Engineer: The target is the toxin CcdB from Campylobacterota: MAQFDVYPNPNESSAALFPYLVDITNPLHDDLKLRVVVPLCSDGAAIRHLNPIFTIEGKAVYLSVMDIAGVPASLLSKAPVANLSEKHSEIIDAIDFLLNGF

The starting design is a 63-residue minibinder: QDEISPEEFIAATKDFLQPIFGDNPELYEEAVEALEEEVNDPDSYELFKLIFKYFIYYYFRRR

Modelled complex:
Amino acid sequence: MAQFDVYPNPNESSAALFPYLVDITNPLHDDLKLRVVVPLCSDGAAIRHLNPIFTIEGKAVYLSVMDIAGVPASLLSKAPVANLSEKHSEIIDAIDFLLNGF
Amino acid sequence: QDEISPEEFIAATKDFLQPIFGDNPELYEEAVEALEEEVNDPDSYELFKLIFKYFIYYYFRRR
Repeated sequence: MAQFDVYPNPNESSAALFPYLVDITNPLHDDLKLRVVVPLCSDGAAIRHLNPIFTIEGKAVYLSVMDIAGVPASLLSKAPVANLSEKHSEIIDAIDFLLNGF
Repeated sequence: QDEISPEEFIAATKDFLQPIFGDNPELYEEAVEALEEEVNDPDSYELFKLIFKYFIYYYFRRR
């Protein structure tokens, strides 16, 4: 698994709202058994810079930084469907905006 | 500024799991068990605290 890999949500019952999880774990922490993930949401209001919008498998989804979580790597067992490394700046800026307010 | 106890850390990170897994008890319990195992490993726990420190800080400020 690589940083910014996009995985299908392993929980089918929440997947309608959160179809994907983005792994943002820093590669320097590769021995950590938990991954730091942010869900990609299919519904709700996006706020520019706080909730960047991406297209994954033809769906418009937004990054919901407020729903960040640590999940076991074993639950991310499916192959990633995309990688958002070229959106690195947008993802980091969204996290920074949440923490710092700018 | 007080250091967050392992119990407080677990409480916050369990609540962070609720939006994604809260409606699936089997996956939620699996995620919680993995979280509790990481807290029992001092090196992993310190790293995990560092990763989540600002989110956990905001969590306890809201309480």

Where do they meet?

Analyst: The binder's first helix lies against target Asn11, Phe18 and Ala69, its second passes Pro72 and Leu75, and its third covers a hydrophobic stretch including Leu32, Val36, Ile68 and Leu99. These structures and all effects on binding are computed, presumably sensible estimates but never measurements. Each candidate is compared with the parent, the best design so far.

Engineer: What does F21M do in the first helix?

Analyst: The modelled interface deteriorates sharply. The parent's Phe21 rests against target Pro10, Asn11, Val71 and Leu75, whereas the candidate has no reliable placement. Flexible methionine probably cannot fill that space as the broad ring does.

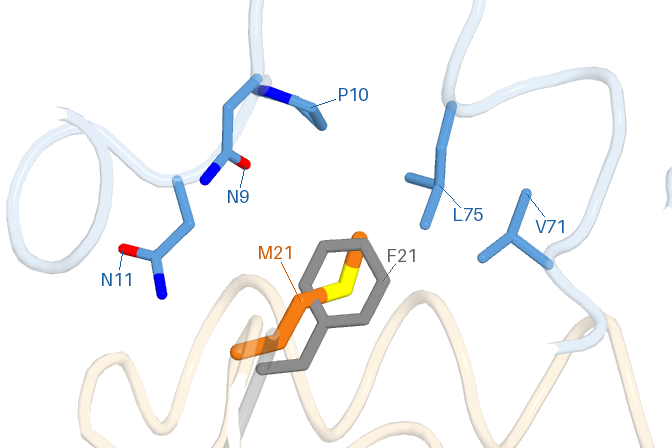
F21M beside target Pro10, Asn11, Val71 and Leu75, with the old side chain gray, the new one orange and target residues blue. The close-ups each come from a single predicted structure, whose polar contacts are dashed; the text follows the consensus of the predictions, so the two can differ.

Engineer: And P19I, in the same helix?

Analyst: Again the modelled interface deteriorates badly, leaving the binding arrangement uncertain. Binder Pro19 touches target Phe18 and Asp67. Proline also constrains the backbone, so isoleucine may disturb both local shape and packing.

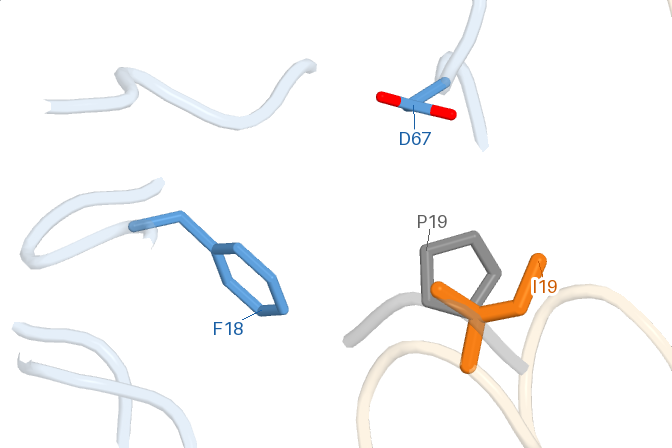
P19I with target Phe18 and Asp67.

Engineer: What about E30L/E38V in the second helix?

Analyst: The modelled interface deteriorates severely. Binder Glu30 lies against target Leu75, and Glu38 against Lys33 and Leu34. With both acids turned hydrophobic, no dependable pose emerges. Losing negative charge near the lysine could matter, but the mutations aren't separated.

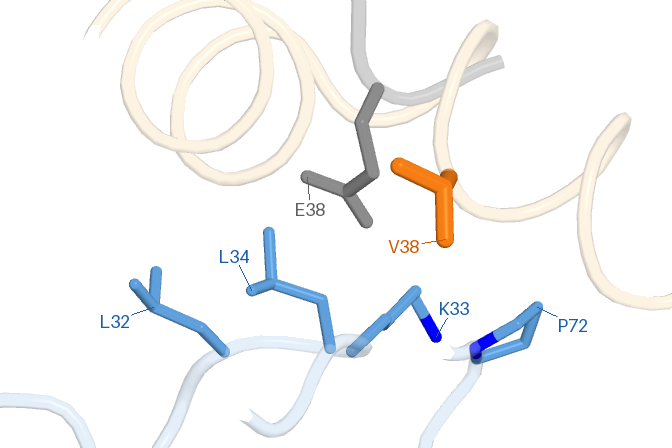
E38V near target Leu32, Lys33, Leu34 and Pro72.

Engineer: How does T13M/A31S fare?

Analyst: It improves the modelled interface and becomes the parent. Binder Thr13 has no consistent contact, and methionine only grazes target Gly70. Ser31, still small, keeps alanine's contact with target Pro72. Nearby, binder Leu27 gains packing on target Pro10 and Leu75, and Glu30 a hydrogen bond to Ser74, while contacts with target Ser13 and Gly70 are lost elsewhere. The second helix may settle better, though neither mutation can be credited alone.

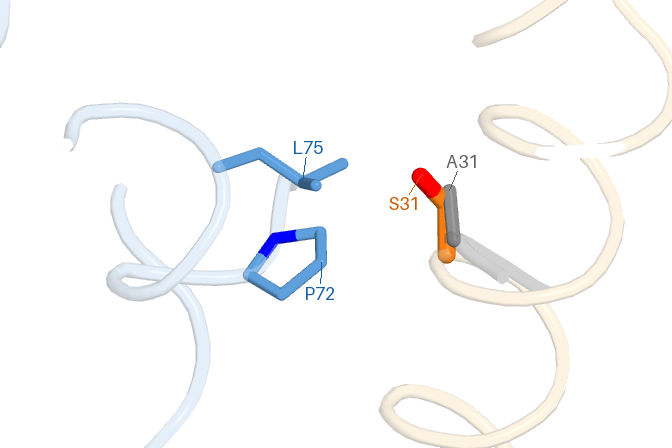
A31S with target Pro72 and Leu75.

Engineer: What happens with L35Q/F48H?

Analyst: There is a large deterioration in the modelled interface, and the binder's position becomes unclear. Binder Leu35 and Phe48 both pack against target Leu34, and Phe48 also meets Leu32. More polar replacements plausibly cover these leucines poorly.

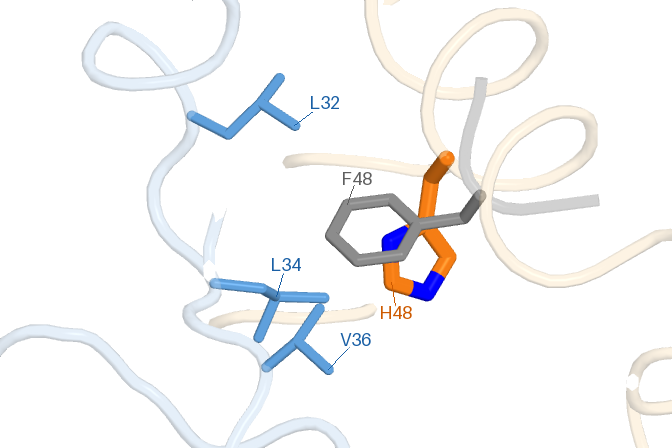
F48H with target Leu32, Leu34 and Val36.

Engineer: Back in the first helix, L17R/I20H?

Analyst: The modelled interface deteriorates greatly. Binder Leu17 skims target Ala69, Gly70 and Val71. Ile20 nestles against target Phe18, Leu21 and Pro39, its backbone hydrogen-bonding to Asn11 and Ser14. The candidate finds no convincing fit, perhaps because charged or polar groups are costly to bury here.

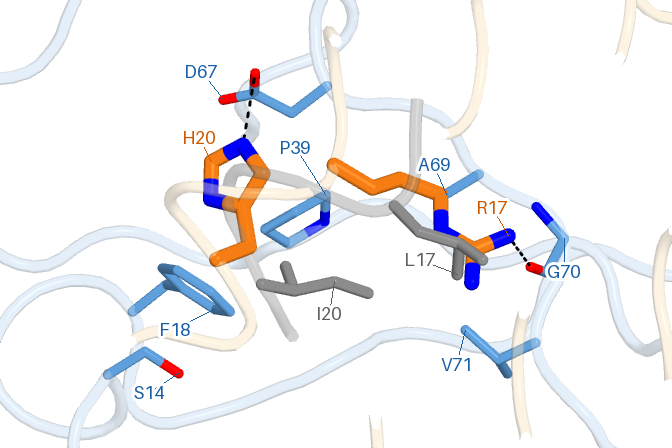
L17R/I20H among target Ser14, Phe18, Pro39, Ala69 and Val71.

Engineer: And F16W/D23E?

Analyst: Here the modelled interface deteriorates steeply, with no trustworthy pose. Binder Phe16 sits on target Ala69, and Asp23, in a loop, hydrogen-bonds to Asn11. Both replacements keep the chemistry but add size, so crowding or a misplaced carboxylate could be responsible.

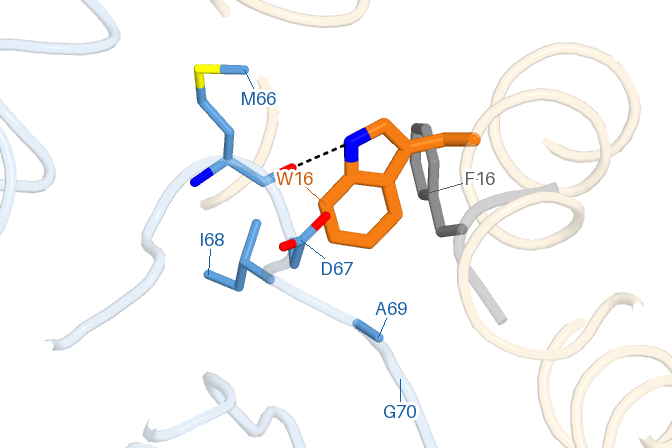
F16W beside target Met66 through Gly70.

Engineer: What does F48Y do in the third helix?

Analyst: The modelled interface improves, and the mutation carries forward. Tyrosine retains the ring's packing on target Leu32 and Leu34 and adds a hydrogen bond to the Leu34 backbone, while binder Glu38 loses its bond and packing there. The hydroxyl seems to satisfy a polar group without giving up hydrophobic cover.

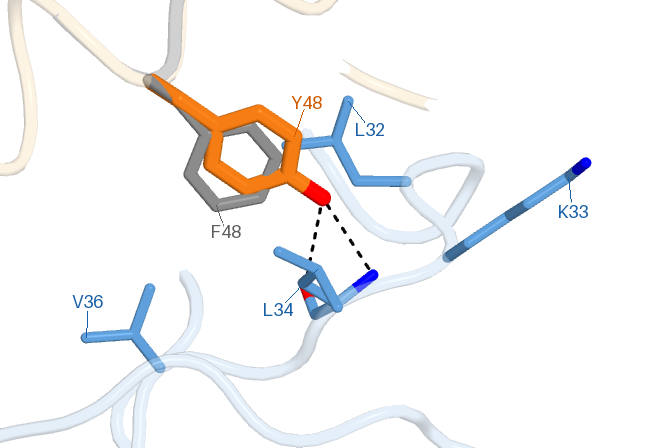
F48Y with target Leu32, Lys33, Leu34 and Val36.

Engineer: How about L17V?

Analyst: The modelled interface is essentially unchanged, so the parent stays. Binder Val17 packs on target Ala69, where leucine only brushes Ala69 through Val71, but binder Pro19 loses target Asp67. A smaller hydrophobic residue appears tolerable here.

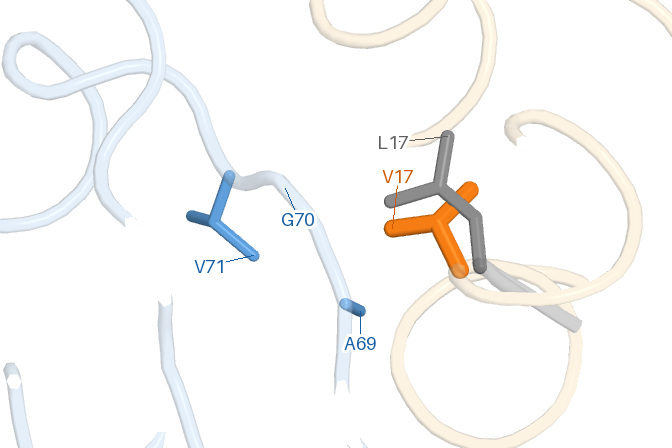
L17V beside target Ala69, Gly70 and Val71.

Engineer: And I51E/Y54V, both in the third helix?

Analyst: That pair makes the modelled interface deteriorate. Binder Ile51 lightly touches target His29, Leu32 and Val36. Glutamate hydrogen-bonds to His29 and the Asn26 backbone and packs on Val36, while Val54 keeps tyrosine's contact with target Leu99. The new bonds may not repay the cost of partly burying a charge.

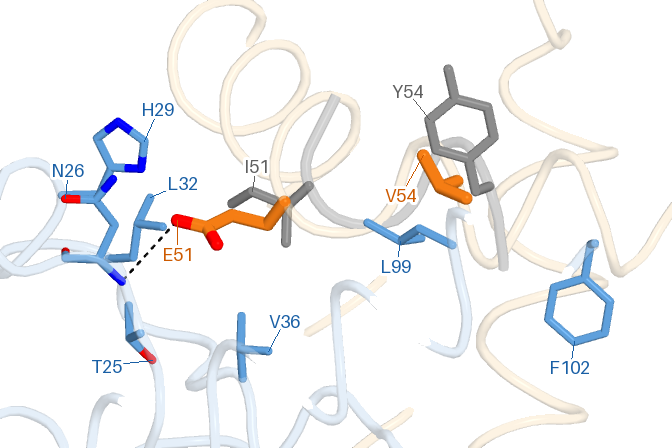
I51E/Y54V with target Asn26, His29, Leu32, Val36 and Leu99.

Engineer: What comes of I20M/Y48Q?

Analyst: The modelled interface deteriorates drastically, and the pose is unresolved. The candidate gives up binder Ile20's branched shape against target Phe18, Leu21 and Pro39, and Tyr48's ring against Leu32 and Leu34. Glutamine can hydrogen-bond but offers little hydrophobic surface. Either loss might suffice.

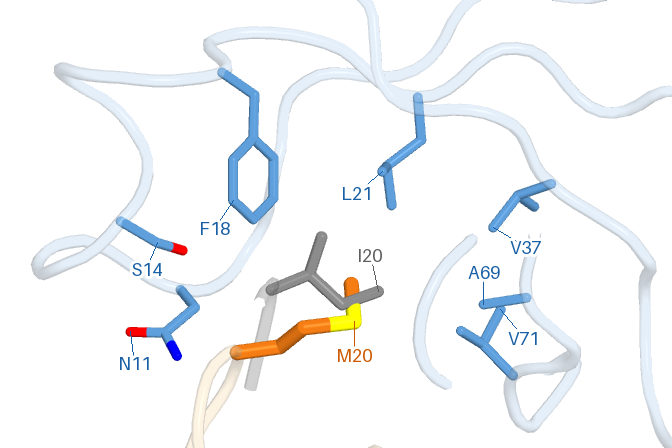
I20M among target Asn11, Ser14, Phe18 and Leu21.

Engineer: What about D23T/A34E?

Analyst: A major deterioration of the modelled interface follows, with no settled placement. Binder Asp23 hydrogen-bonds to target Asn11 and Ser13 in this parent, and Ala34 sits against Pro72. Threonine may not reproduce those bonds, and glutamate may be too large for alanine's space.

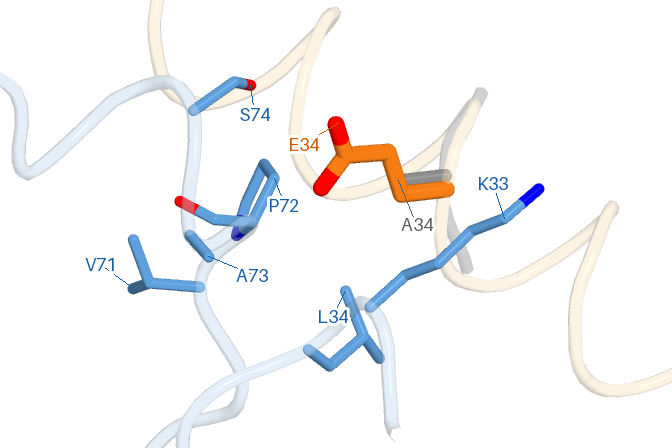
A34E laid onto the parent's pose, near target Lys33, Leu34 and Pro72.

Engineer: And I51E by itself?

Analyst: The modelled interface deteriorates with this alone. Binder Glu51 again hydrogen-bonds to target His29 and packs on Val36, and binder Phe55 gains target Ile95. Those gains don't explain the result. An acid probably suits this partly hydrophobic spot poorly, and it could account for the earlier pair's decline.

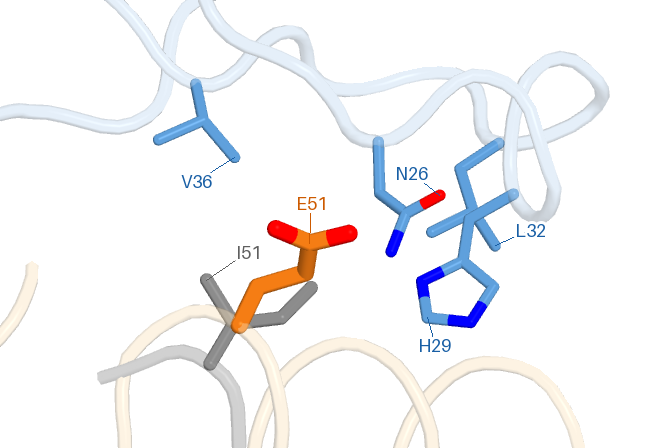
I51E with target Asn26, His29, Leu32 and Val36.

Engineer: How does F21I/E30K turn out?

Analyst: The modelled interface deteriorates heavily. Of the ring's contacts, binder Ile21 keeps only a faint one with target Asn11. Lys30 loses glutamate's bond to target Ser74 and packing on Leu75, and binder Pro19, Asn24 and Leu27 shed contacts too. Together with F21M, this suggests position 21 needs its ring, although lysine may contribute.

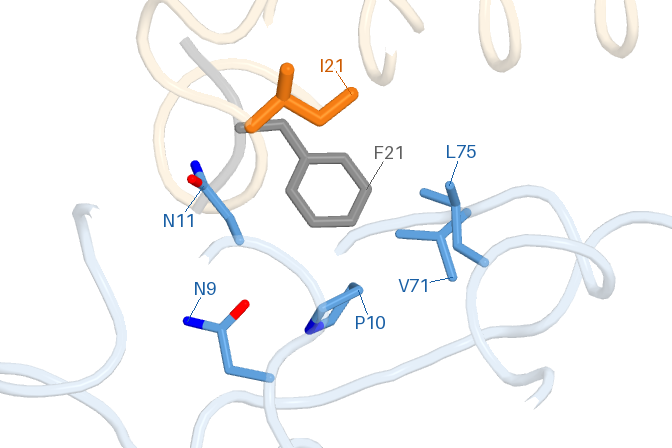
F21I beside target Pro10, Asn11, Val71 and Leu75.

Engineer: What does L27I do in the second helix?

Analyst: The modelled interface holds about level, and the parent is kept. Isoleucine retains target Asn11 but loses Pro10 and Leu75, and binder Glu37 loses its salt bridge to target Lys33. New packing of binder Asp23 on target Ser13 and Glu38 on Leu34 may compensate.

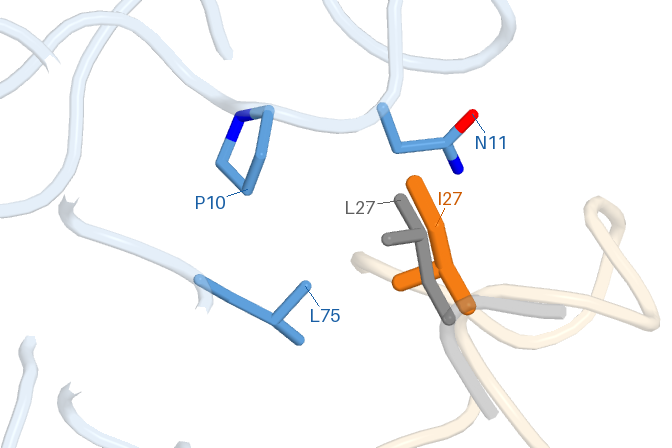
L27I with target Pro10, Asn11 and Leu75.

Engineer: And L47R/Y54V in the third helix?

Analyst: With these the modelled interface improves, giving a new parent. Binder Arg47 preserves leucine's packing on target Leu32 and adds a salt bridge to Asp31 and hydrogen bonds to His29 and the Leu28 backbone. Val54 still meets target Leu99, while binder Glu30 loses its bond to Ser74. Arginine's long stem and charged tip seem suited to this mixed surface, but its effect isn't isolated.

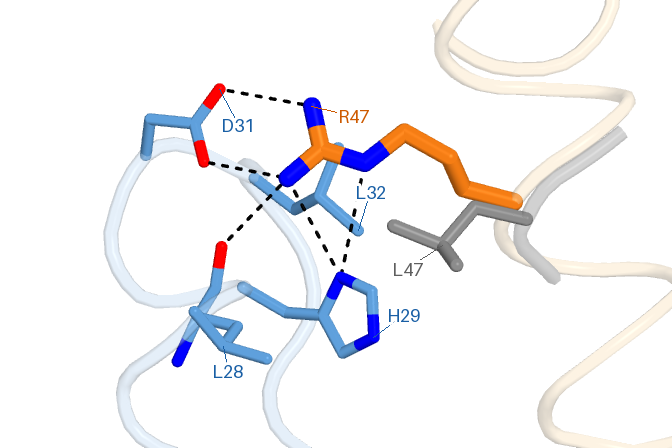
L47R with target Leu28, His29, Asp31 and Leu32.

Engineer: What about K53R?

Analyst: It makes no real difference to the modelled interface and isn't retained. Neither side chain consistently reaches the target, and the charge is the same.

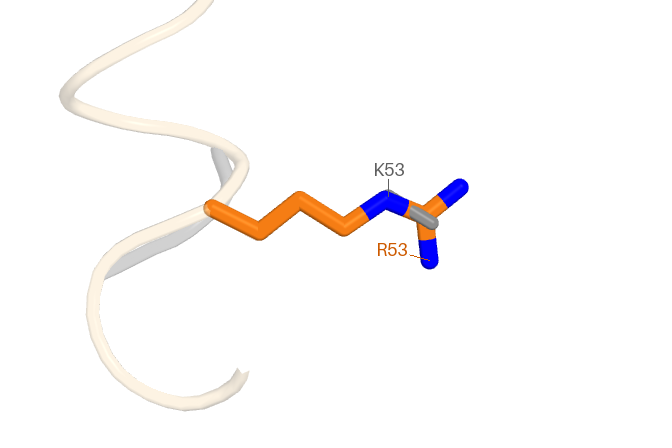
K53R, with no target residue near enough to draw.

Engineer: And L27F/A34E?

Analyst: The modelled interface deteriorates dramatically, leaving no credible pose. Binder Leu27 fits against target Pro10, Asn11 and Leu75, and Ala34 against Lys33 and Pro72. Either larger residue could crowd the second helix. Both candidates containing A34E fare badly, but each has another mutation.

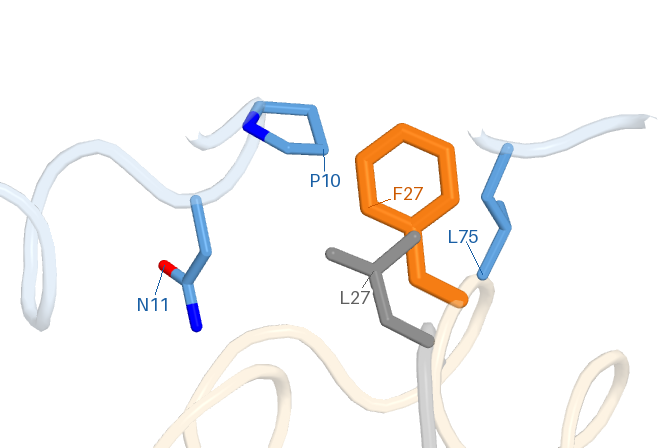
L27F with target Pro10, Asn11 and Leu75.

Engineer: Which design comes out best overall?

Analyst: The one carrying T13M/A31S/L47R/F48Y/Y54V, whose modelled interface is confidently placed and greatly improved over the start: QDEISPEEFIAAMKDFLQPIFGDNPELYEESVEALEEEVNDPDSYERYKLIFKVFIYYYFRRR

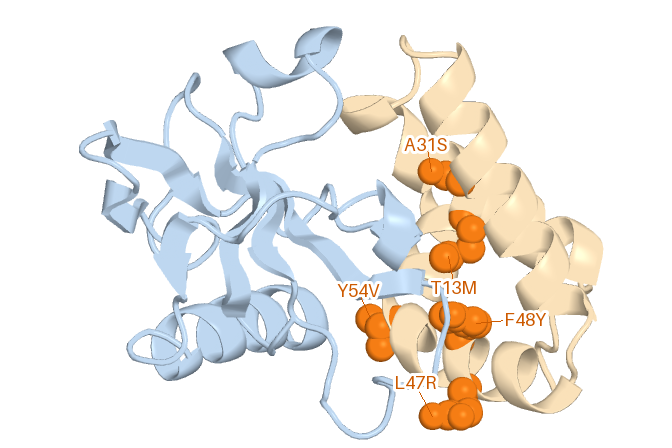
The whole final complex, with the target pale blue, the binder pale orange and side chains that differ from the start as orange spheres.

Engineer: So what does this target want from a binder?

Analyst: In the first helix, the predictions favor Phe21's ring against target Val71 and Leu75, and Pro19 against Phe18. They also favor keeping Phe16, branched Ile20, and Asp23 bonded to target Asn11, though these are only changed in pairs. In the second helix, they favor an aliphatic residue at 27, small residues at 31 and 34 against target Pro72, and acids near Lys33.

In the third helix, they favor side chains that pack and hydrogen-bond at once: Tyr48 on target Leu32 and Leu34, and probably Arg47 reaching Asp31. Binder Phe52 and Phe55 cover the hydrophobic patch around target Ile68 but are untested. Conservative changes at binder positions 17, 27 and 53 look neutral, and 54 accepts valine.

The predictions argue against an acid at binder position 51 and against losing the ring at 21 or the proline at 19. Less certainly, they discourage extra bulk at 16, 27 or 34 and trading hydrophobic packing for polar groups at 20, 35 or 48.